Biochemist: The target is probable prefoldin subunit 6 from Tetranychidae, possibly just one domain: MESKNMSTKLADEIAKFNNLQKEYQKVCTTHQQLDEQLNENKIVKQEFDLLDESSAVYKLIGPALIKQELKEAKDNVQNRIKYISTEMKKQEELLKRIEKQQLEQKEVIGKLQKQG

The starting design is a 66-residue minibinder: SSFPADARILWPYGGSGGENVVFVVVPDEAESSASSPEDEEELLARILPLVLAMMERRMRRMRRLQ

Structure prediction before any mutation:
């Protein structure tokens, strides 16, 4: 006969594991979105690197197209690439931490199941 | 043609929550045939609605769905 306390404790630990799975999926989704953004910015950077200084580049600001120096456009995209790359690394580190927490939680649940 | 054939629209969307920007590139070869200020204004007027429509459509898709 299991006590009510033990059954509640097992249910609580299973709920924690399920929440970790939800967090994991959210971080994966964010990471995928960042990866798509990074790839688009890299393609733009590659296009800029092929241009010479005689090419005209315009930047859309609100409803207006403003002519921009090629160097400034390159710097803009490179800064965006750096930002996105940093955010992706943060998501990758978070995924590793969640994976570790999931393994630890799986052990806790397993011990409780053996006690019951 | 009335437009440079290889003008390109580049959208490095994303990054921080700052400026969303679209770049329009007009290569040097296109400038030799349409390099007057009036030709540049015509080019921009023709592509601006397309750029705005693309940005609106993409922003709706990139807004997290409920």
């Amino acid at each position: 006969m299991e006590s009510k306390n033990m059954s509640t404790k097992l249910a609580d630990e299973i709920a924690k594991f399920n929440n970790l799975q939800k967090e994991y999926q959210k971080v994966c989704t964010t990471h995928q979105q960042l990866d798509e953004q990074l790839n688009e910015n890299k393609i733009v950077k590659q296009e800029f690197d092929l241009l010479d200084e005689s090419s005209a580049v315009y930047k859309l600001i609100g409803p207006a197209l403003i002519k921009q120096e090629l160097k400034e456009a390159k710097d803009n995209v490179q800064n965006r690439i750096k930002y996105i790359s940093t955010e992706m690394k943060k998501q990758e580190e978070l995924l590793k931490r969640i994976e570790k927490q999931q393994l630890e939680q799986k052990e806790v649940i397993g011990k409780l199941q053996k006690q019951g | 043609s009335s437009f440079p054939a290889d003008a390109r629209i580049l959208w490095p969307y994303g990054g921080s929550g700052g400026e969303n920007v679209v770049f329009v590139v007009v290569p040097d070869e296109a400038e030799s045939s349409a390099s007057s200020p009036e030709d540049e204004e015509e080019l921009l007027a023709r592509i601006l609605p397309l750029v705005l429509a693309m940005m609106e459509r993409r922003m709706r898709r990139m807004r997290r769905l409920q």

Where is the site?

Structural biologist: It spans target helical residues from L34 to F48 and from A73 to E87, and the strands and loops between, including S55 to L60. Every structure and binding effect here is computed, not measured. The starting design has no reliable placement on the target, and it is our first reference, meaning the best design so far.

Biochemist: R8Q, E19D, V25T and L44S in the binder: good idea or bad idea for binding?

Structural biologist: Bad idea; predicted binding drops. The edits fall in the first strand, a loop, the second strand and the helix, respectively. Neither design docks convincingly, so contacts can't explain it.

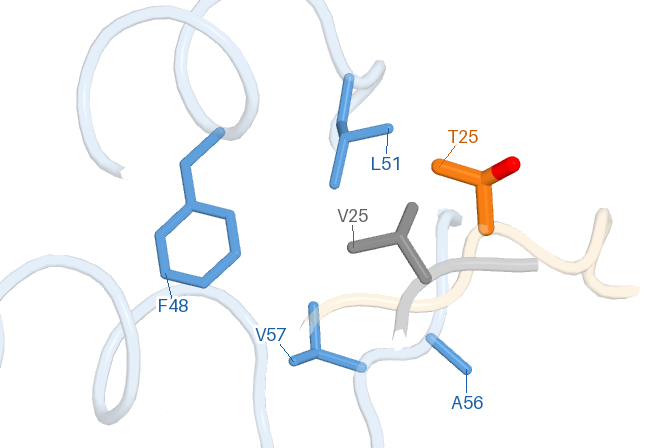
V25T near target F48, L51, A56 and V57, with old side chains gray, new ones orange and target residues blue. Here and below, any dashes link polar atoms that lie close in one sampled model; the description keeps to bonds found in a majority of the models.

Biochemist: Do R8N and V25F compromise recognition of the target?

Structural biologist: Yes, predicted recognition suffers. One strand loses a charge and the other gains a ring, but the placement remains too uncertain to blame either.

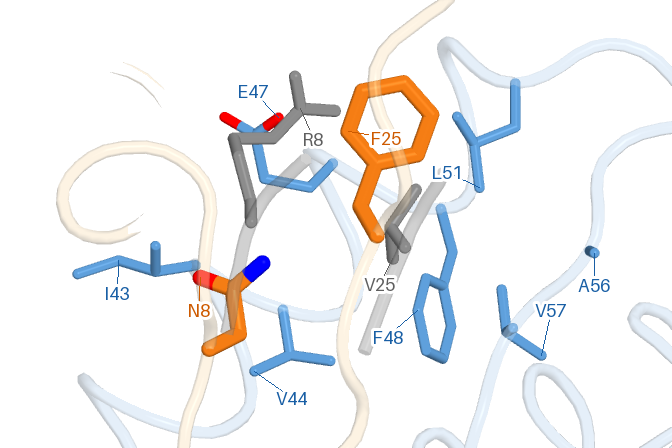
V25F and R8N near target V44, E47, F48 and L51.

Biochemist: Would the V24L, R58S variant bind better or worse than the reference?

Structural biologist: Neither; it is predicted to be about the same. A larger hydrophobe in the second strand and a small polar residue in the helix leave the docking unresolved.

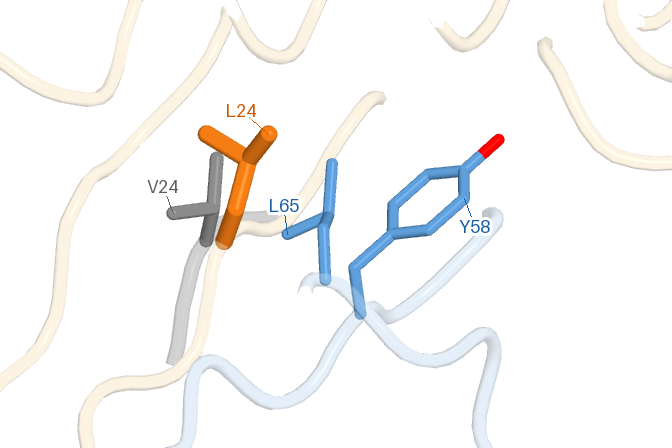
V24L near target Y58 and L65.

Biochemist: What do L10V, N20A, E31D and L48I do to affinity?

Structural biologist: They lower it, by prediction. Side chains shrink in both strands and a loop, and the helix gains a beta-branched residue. With no trustworthy complex, the cause is unclear.

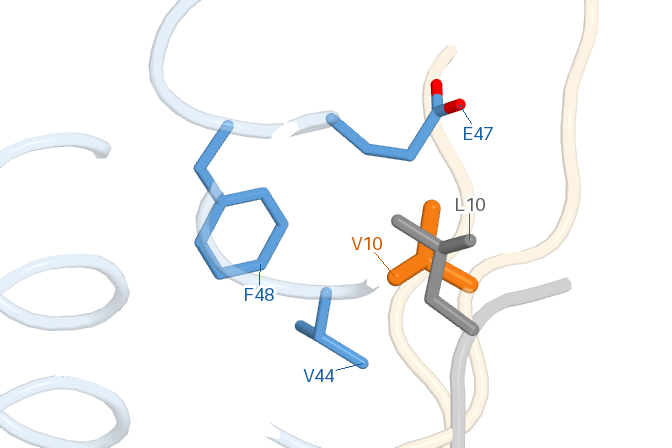
L10V near target V44, E47 and F48.

Biochemist: We're deciding what to keep, so should the E19D, D28K variant bind worse?

Structural biologist: No, it is predicted to bind better, and becomes the reference. A credible complex now appears. Both edits are in loops: D19 makes a backbone hydrogen bond with target R80, while K28 lies against target S54 and S55 and hydrogen-bonds to the backbones of E53 and S54. A positive charge may suit this acidic loop, though neither edit is tested alone.

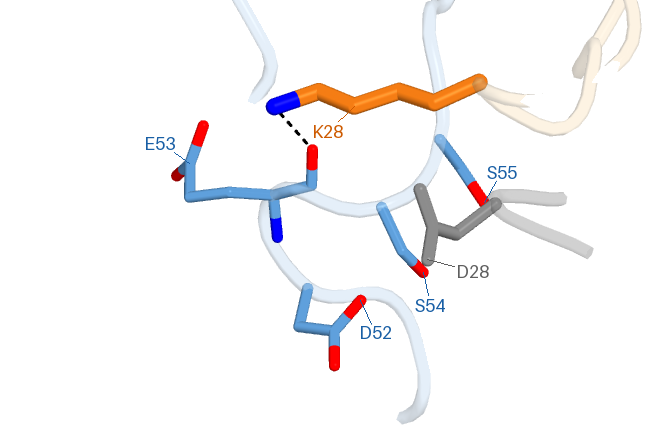
D28K beside target D52, E53, S54 and S55.

Biochemist: P12S, Y13P, L48A and L65A: good idea or bad?

Structural biologist: Good idea; predicted affinity rises, and all are kept. In the first strand, P12 rested against target N41, V44 and V77; S12 instead hydrogen-bonds to N41 and R80, which plausibly suits those polar side chains. P13 retains the tyrosine's contacts with target Q37, E40 and N41. In the helix, position 48 shifts from target P63 to target L65, while the binder's own residue 65 stays clear. The gain comes despite binder G14 losing its bond to target R80, and binder F23 leaving N76.

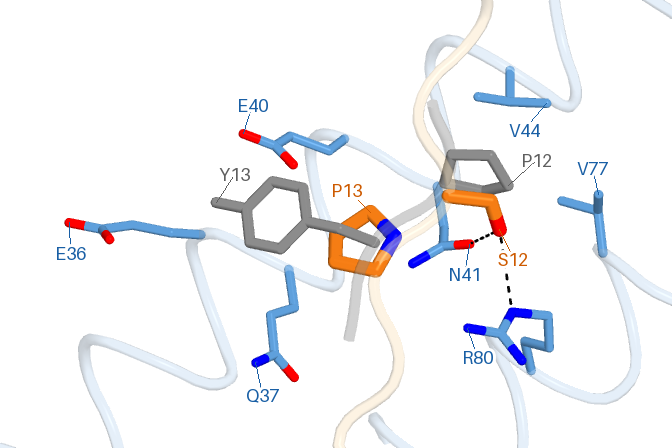
Y13P and P12S near target Q37, E40, N41 and R80.

Biochemist: Do V21Q and V26I compromise recognition?

Structural biologist: No, modelled recognition improves, giving a new reference. Both sit in the second strand. Q21 keeps valine's contact with target K59 and R80 and adds hydrogen bonds to K59 and N76. I26, like valine, pairs its backbone with target A56 and leans on Y58. The longer reach at 21 is the likelier cause, though it isn't isolated.

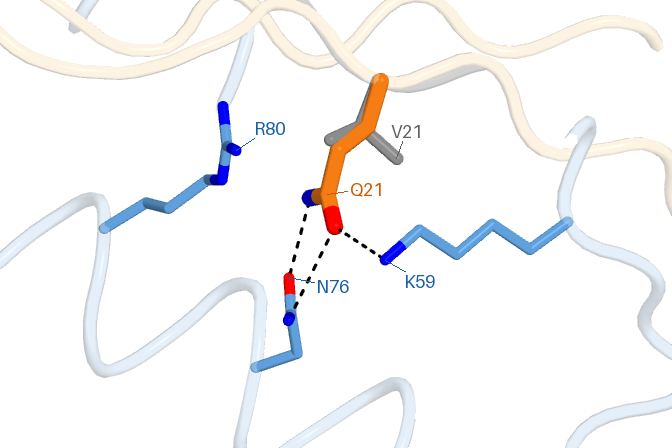
V21Q among target K59, N76 and R80.

Biochemist: Would the S12H, P13D variant bind better or worse?

Structural biologist: Far worse, the predictions say. H12 still bonds to target N41 and now presses against V77 and R80, while D13 forms a salt bridge with R80. But the backbone hydrogen bonds at both positions disappear, as do those from binder G15 to target Q37 and D19 to R80; binder Q21 also loses N76. Extra bulk and the loss of proline's rigidity may disrupt more than a salt bridge repays.

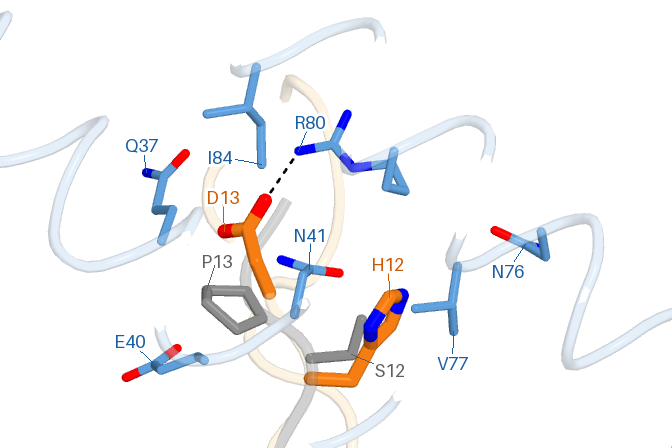
P13D and S12H near target Q37, N41, V77 and R80.

Biochemist: What do F23Y and V25I do to affinity?

Structural biologist: Nothing meaningful; predicted affinity holds steady. On the second strand, Y23 keeps phenylalanine's contacts with target F48, K59 and V77 and adds a hydrogen bond to N76. I25 touches target F48 as well as L51. The reference stays.

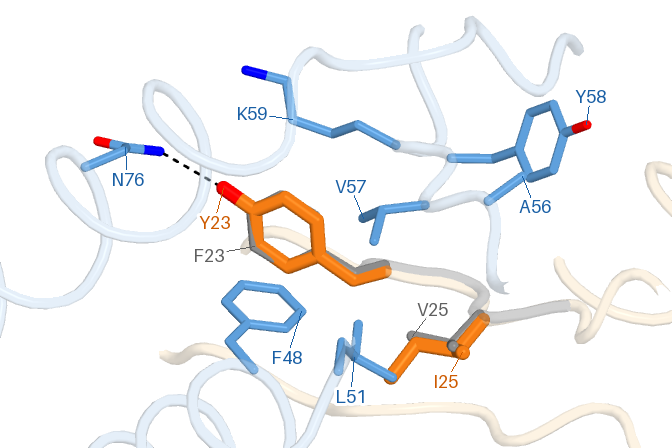
F23Y and V25I near target F48, L51, K59 and N76.

Biochemist: Should we expect the G14V, I47L, A48L variant to bind worse?

Structural biologist: Yes, it is predicted to be worse. In the loop, V14 settles against target R80, Y83 and I84, which glycine only grazed. In the helix, however, L47 nearly loses target L65, and L48 moves from it to P63. Hydrogen bonds from binder P13 to target R80 and Q21 to K59 also go. These losses may outweigh the loop's gain.

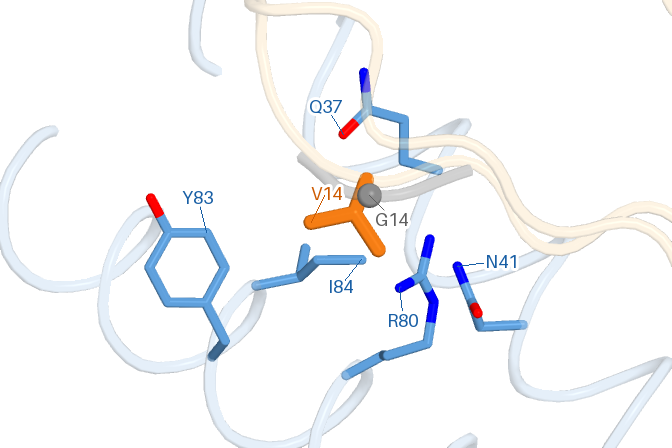
G14V near target R80, Y83 and I84.

Biochemist: L10R, W11P, E29S and D39A: good idea or bad?

Structural biologist: Bad idea; predicted binding drops sharply, and the binder no longer docks reliably. L10 nestled against target V44, E47 and F48, W11 only brushed the target, and E29 and D39 had no consistent contact. I suspect the first strand: arginine puts charge on a largely hydrophobic patch, and proline removes a backbone hydrogen-bond donor.

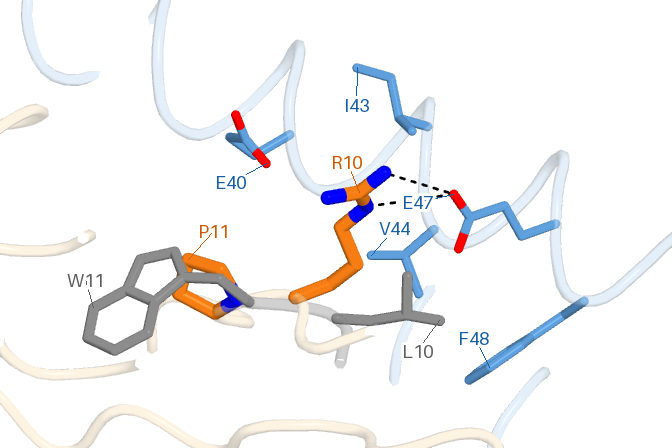
L10R and W11P near target E40, V44, E47 and F48.

Biochemist: Does V25I alone compromise recognition?

Structural biologist: No, predicted recognition is unaffected. Isoleucine again adds target F48 to valine's contact with L51, so valine seems sufficient and stays. That suggests F23Y was also roughly neutral.

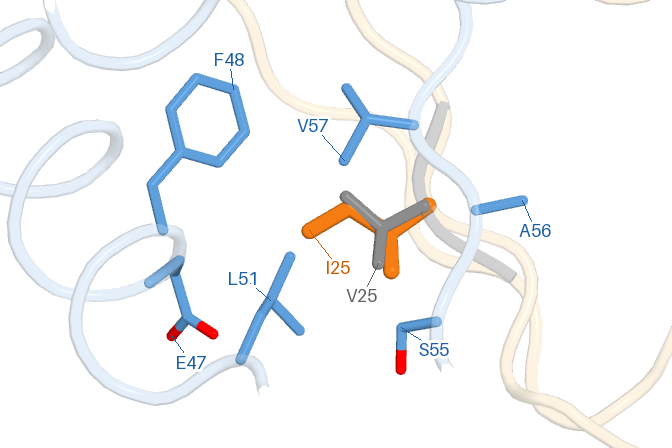
V25I beside target F48 and L51.

Biochemist: Would the F23M, V25Q, E29D variant bind better or worse?

Structural biologist: Far worse, as modelled. M23 keeps target F48 and K59 but trades V77 for V57. Q25 still meets target L51, now with a polar side chain. Loop position 29 remains out of contact, and binder Q21 loses its bond to target K59. Losing the ring and adding an amide probably both suit this hydrophobic surface poorly, but I can't separate them.

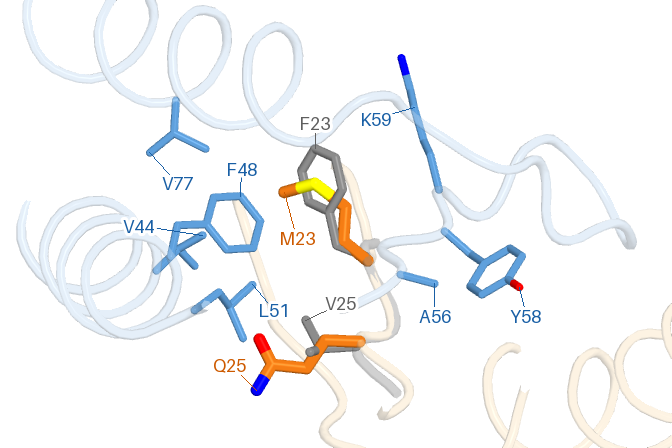
F23M and V25Q near target F48, L51, K59 and V77.

Biochemist: What does M55K do to affinity?

Structural biologist: It raises predicted affinity, and is carried forward. Methionine and lysine at this helix position both lie against target L60, so the contacts don't explain the gain.

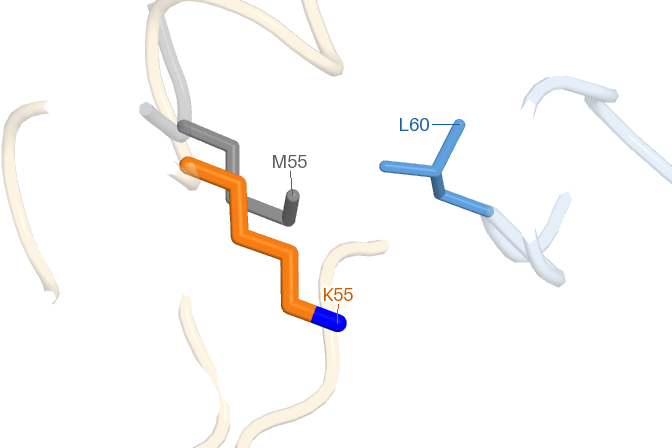
M55K beside target L60.

Biochemist: Should the N20D, P27T variant bind worse?

Structural biologist: No, predicted binding is about the same, so the reference stands. At one end of the second strand, position 20 only skims target R80 either way. At the other, T27 hydrogen-bonds to target S55, which proline hardly reached. Binder E40 gains contact with target Y58, but binder K28 slips off S54, so the changes may cancel.

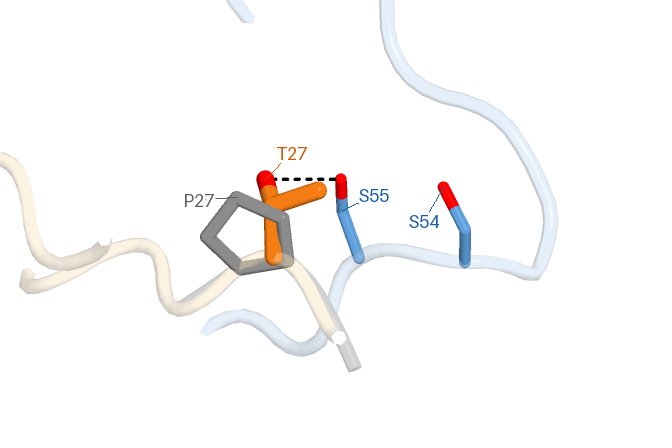
P27T near target S54 and S55.

Biochemist: G15L, N20L and Q21W: good idea or bad?

Structural biologist: Good idea; predicted affinity rises, and all are kept. In the loop, L15 trades glycine's backbone bond with target Q37 for packing against Y83, I84 and E87. L20 has no lasting contact. W21 gives up glutamine's hydrogen bonds but spreads across target K59, N76 and R80. Target R80 also gains a hydrogen bond from binder S12 and a salt bridge with D19, while losing P13's backbone bond. Broader packing may be the reason, though no edit is isolated.

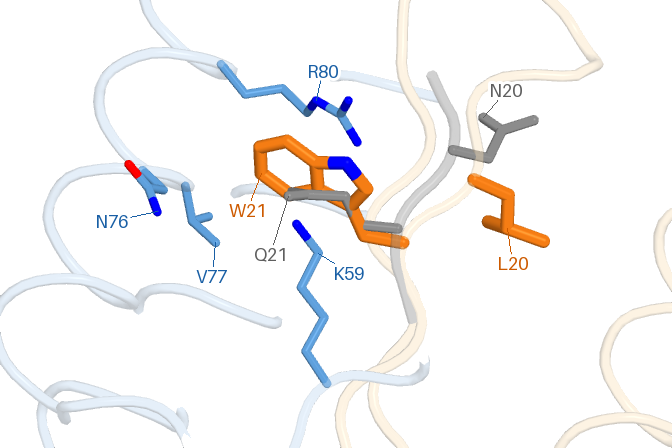
Q21W and N20L near target K59, N76, V77 and R80.

Biochemist: Which design is best overall?

Structural biologist: That one, with a confidently modelled interface and far better predicted binding than the start: SSFPADARILWSPGLSGGDLWVFVVIPKEAESSASSPEDEEELLARIAPLVLAMKERRMRRMRRAQ

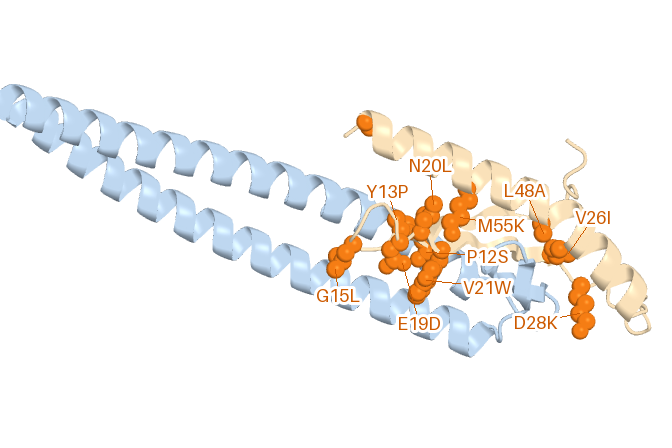
The final complex, with the target pale blue, the binder pale orange and side chains that differ from the start as orange spheres.

Biochemist: So what does this target want from a binder?

Structural biologist: The predictions favor a strand whose backbone at 22, 24 and 26 pairs with target L60, Y58 and A56. Beside it, they favor leucine at 10, an aromatic ring at 23 and valine or isoleucine at 25, covering target V44, F48, L51 and V77.

Around target N41 and R80, they favor a small polar residue at 12, proline at 13, aspartate at 19 and a long or broad side chain at 21, with leucine at 15 reaching target Y83 and I84. Lysine at 28 meets target S54.

In the binder's helix, L44, I47 and a small A48 cover target L65, while L52 and K55 meet target L60. Binder R8 and R58 form salt bridges with target E47 and E40, respectively.

The predictions argue against charge at 10, proline at 11, histidine and aspartate at 12 and 13, losing the ring at 23, polar residues at 25 and leucines at 47 and 48, though each of those warnings rests on combined edits.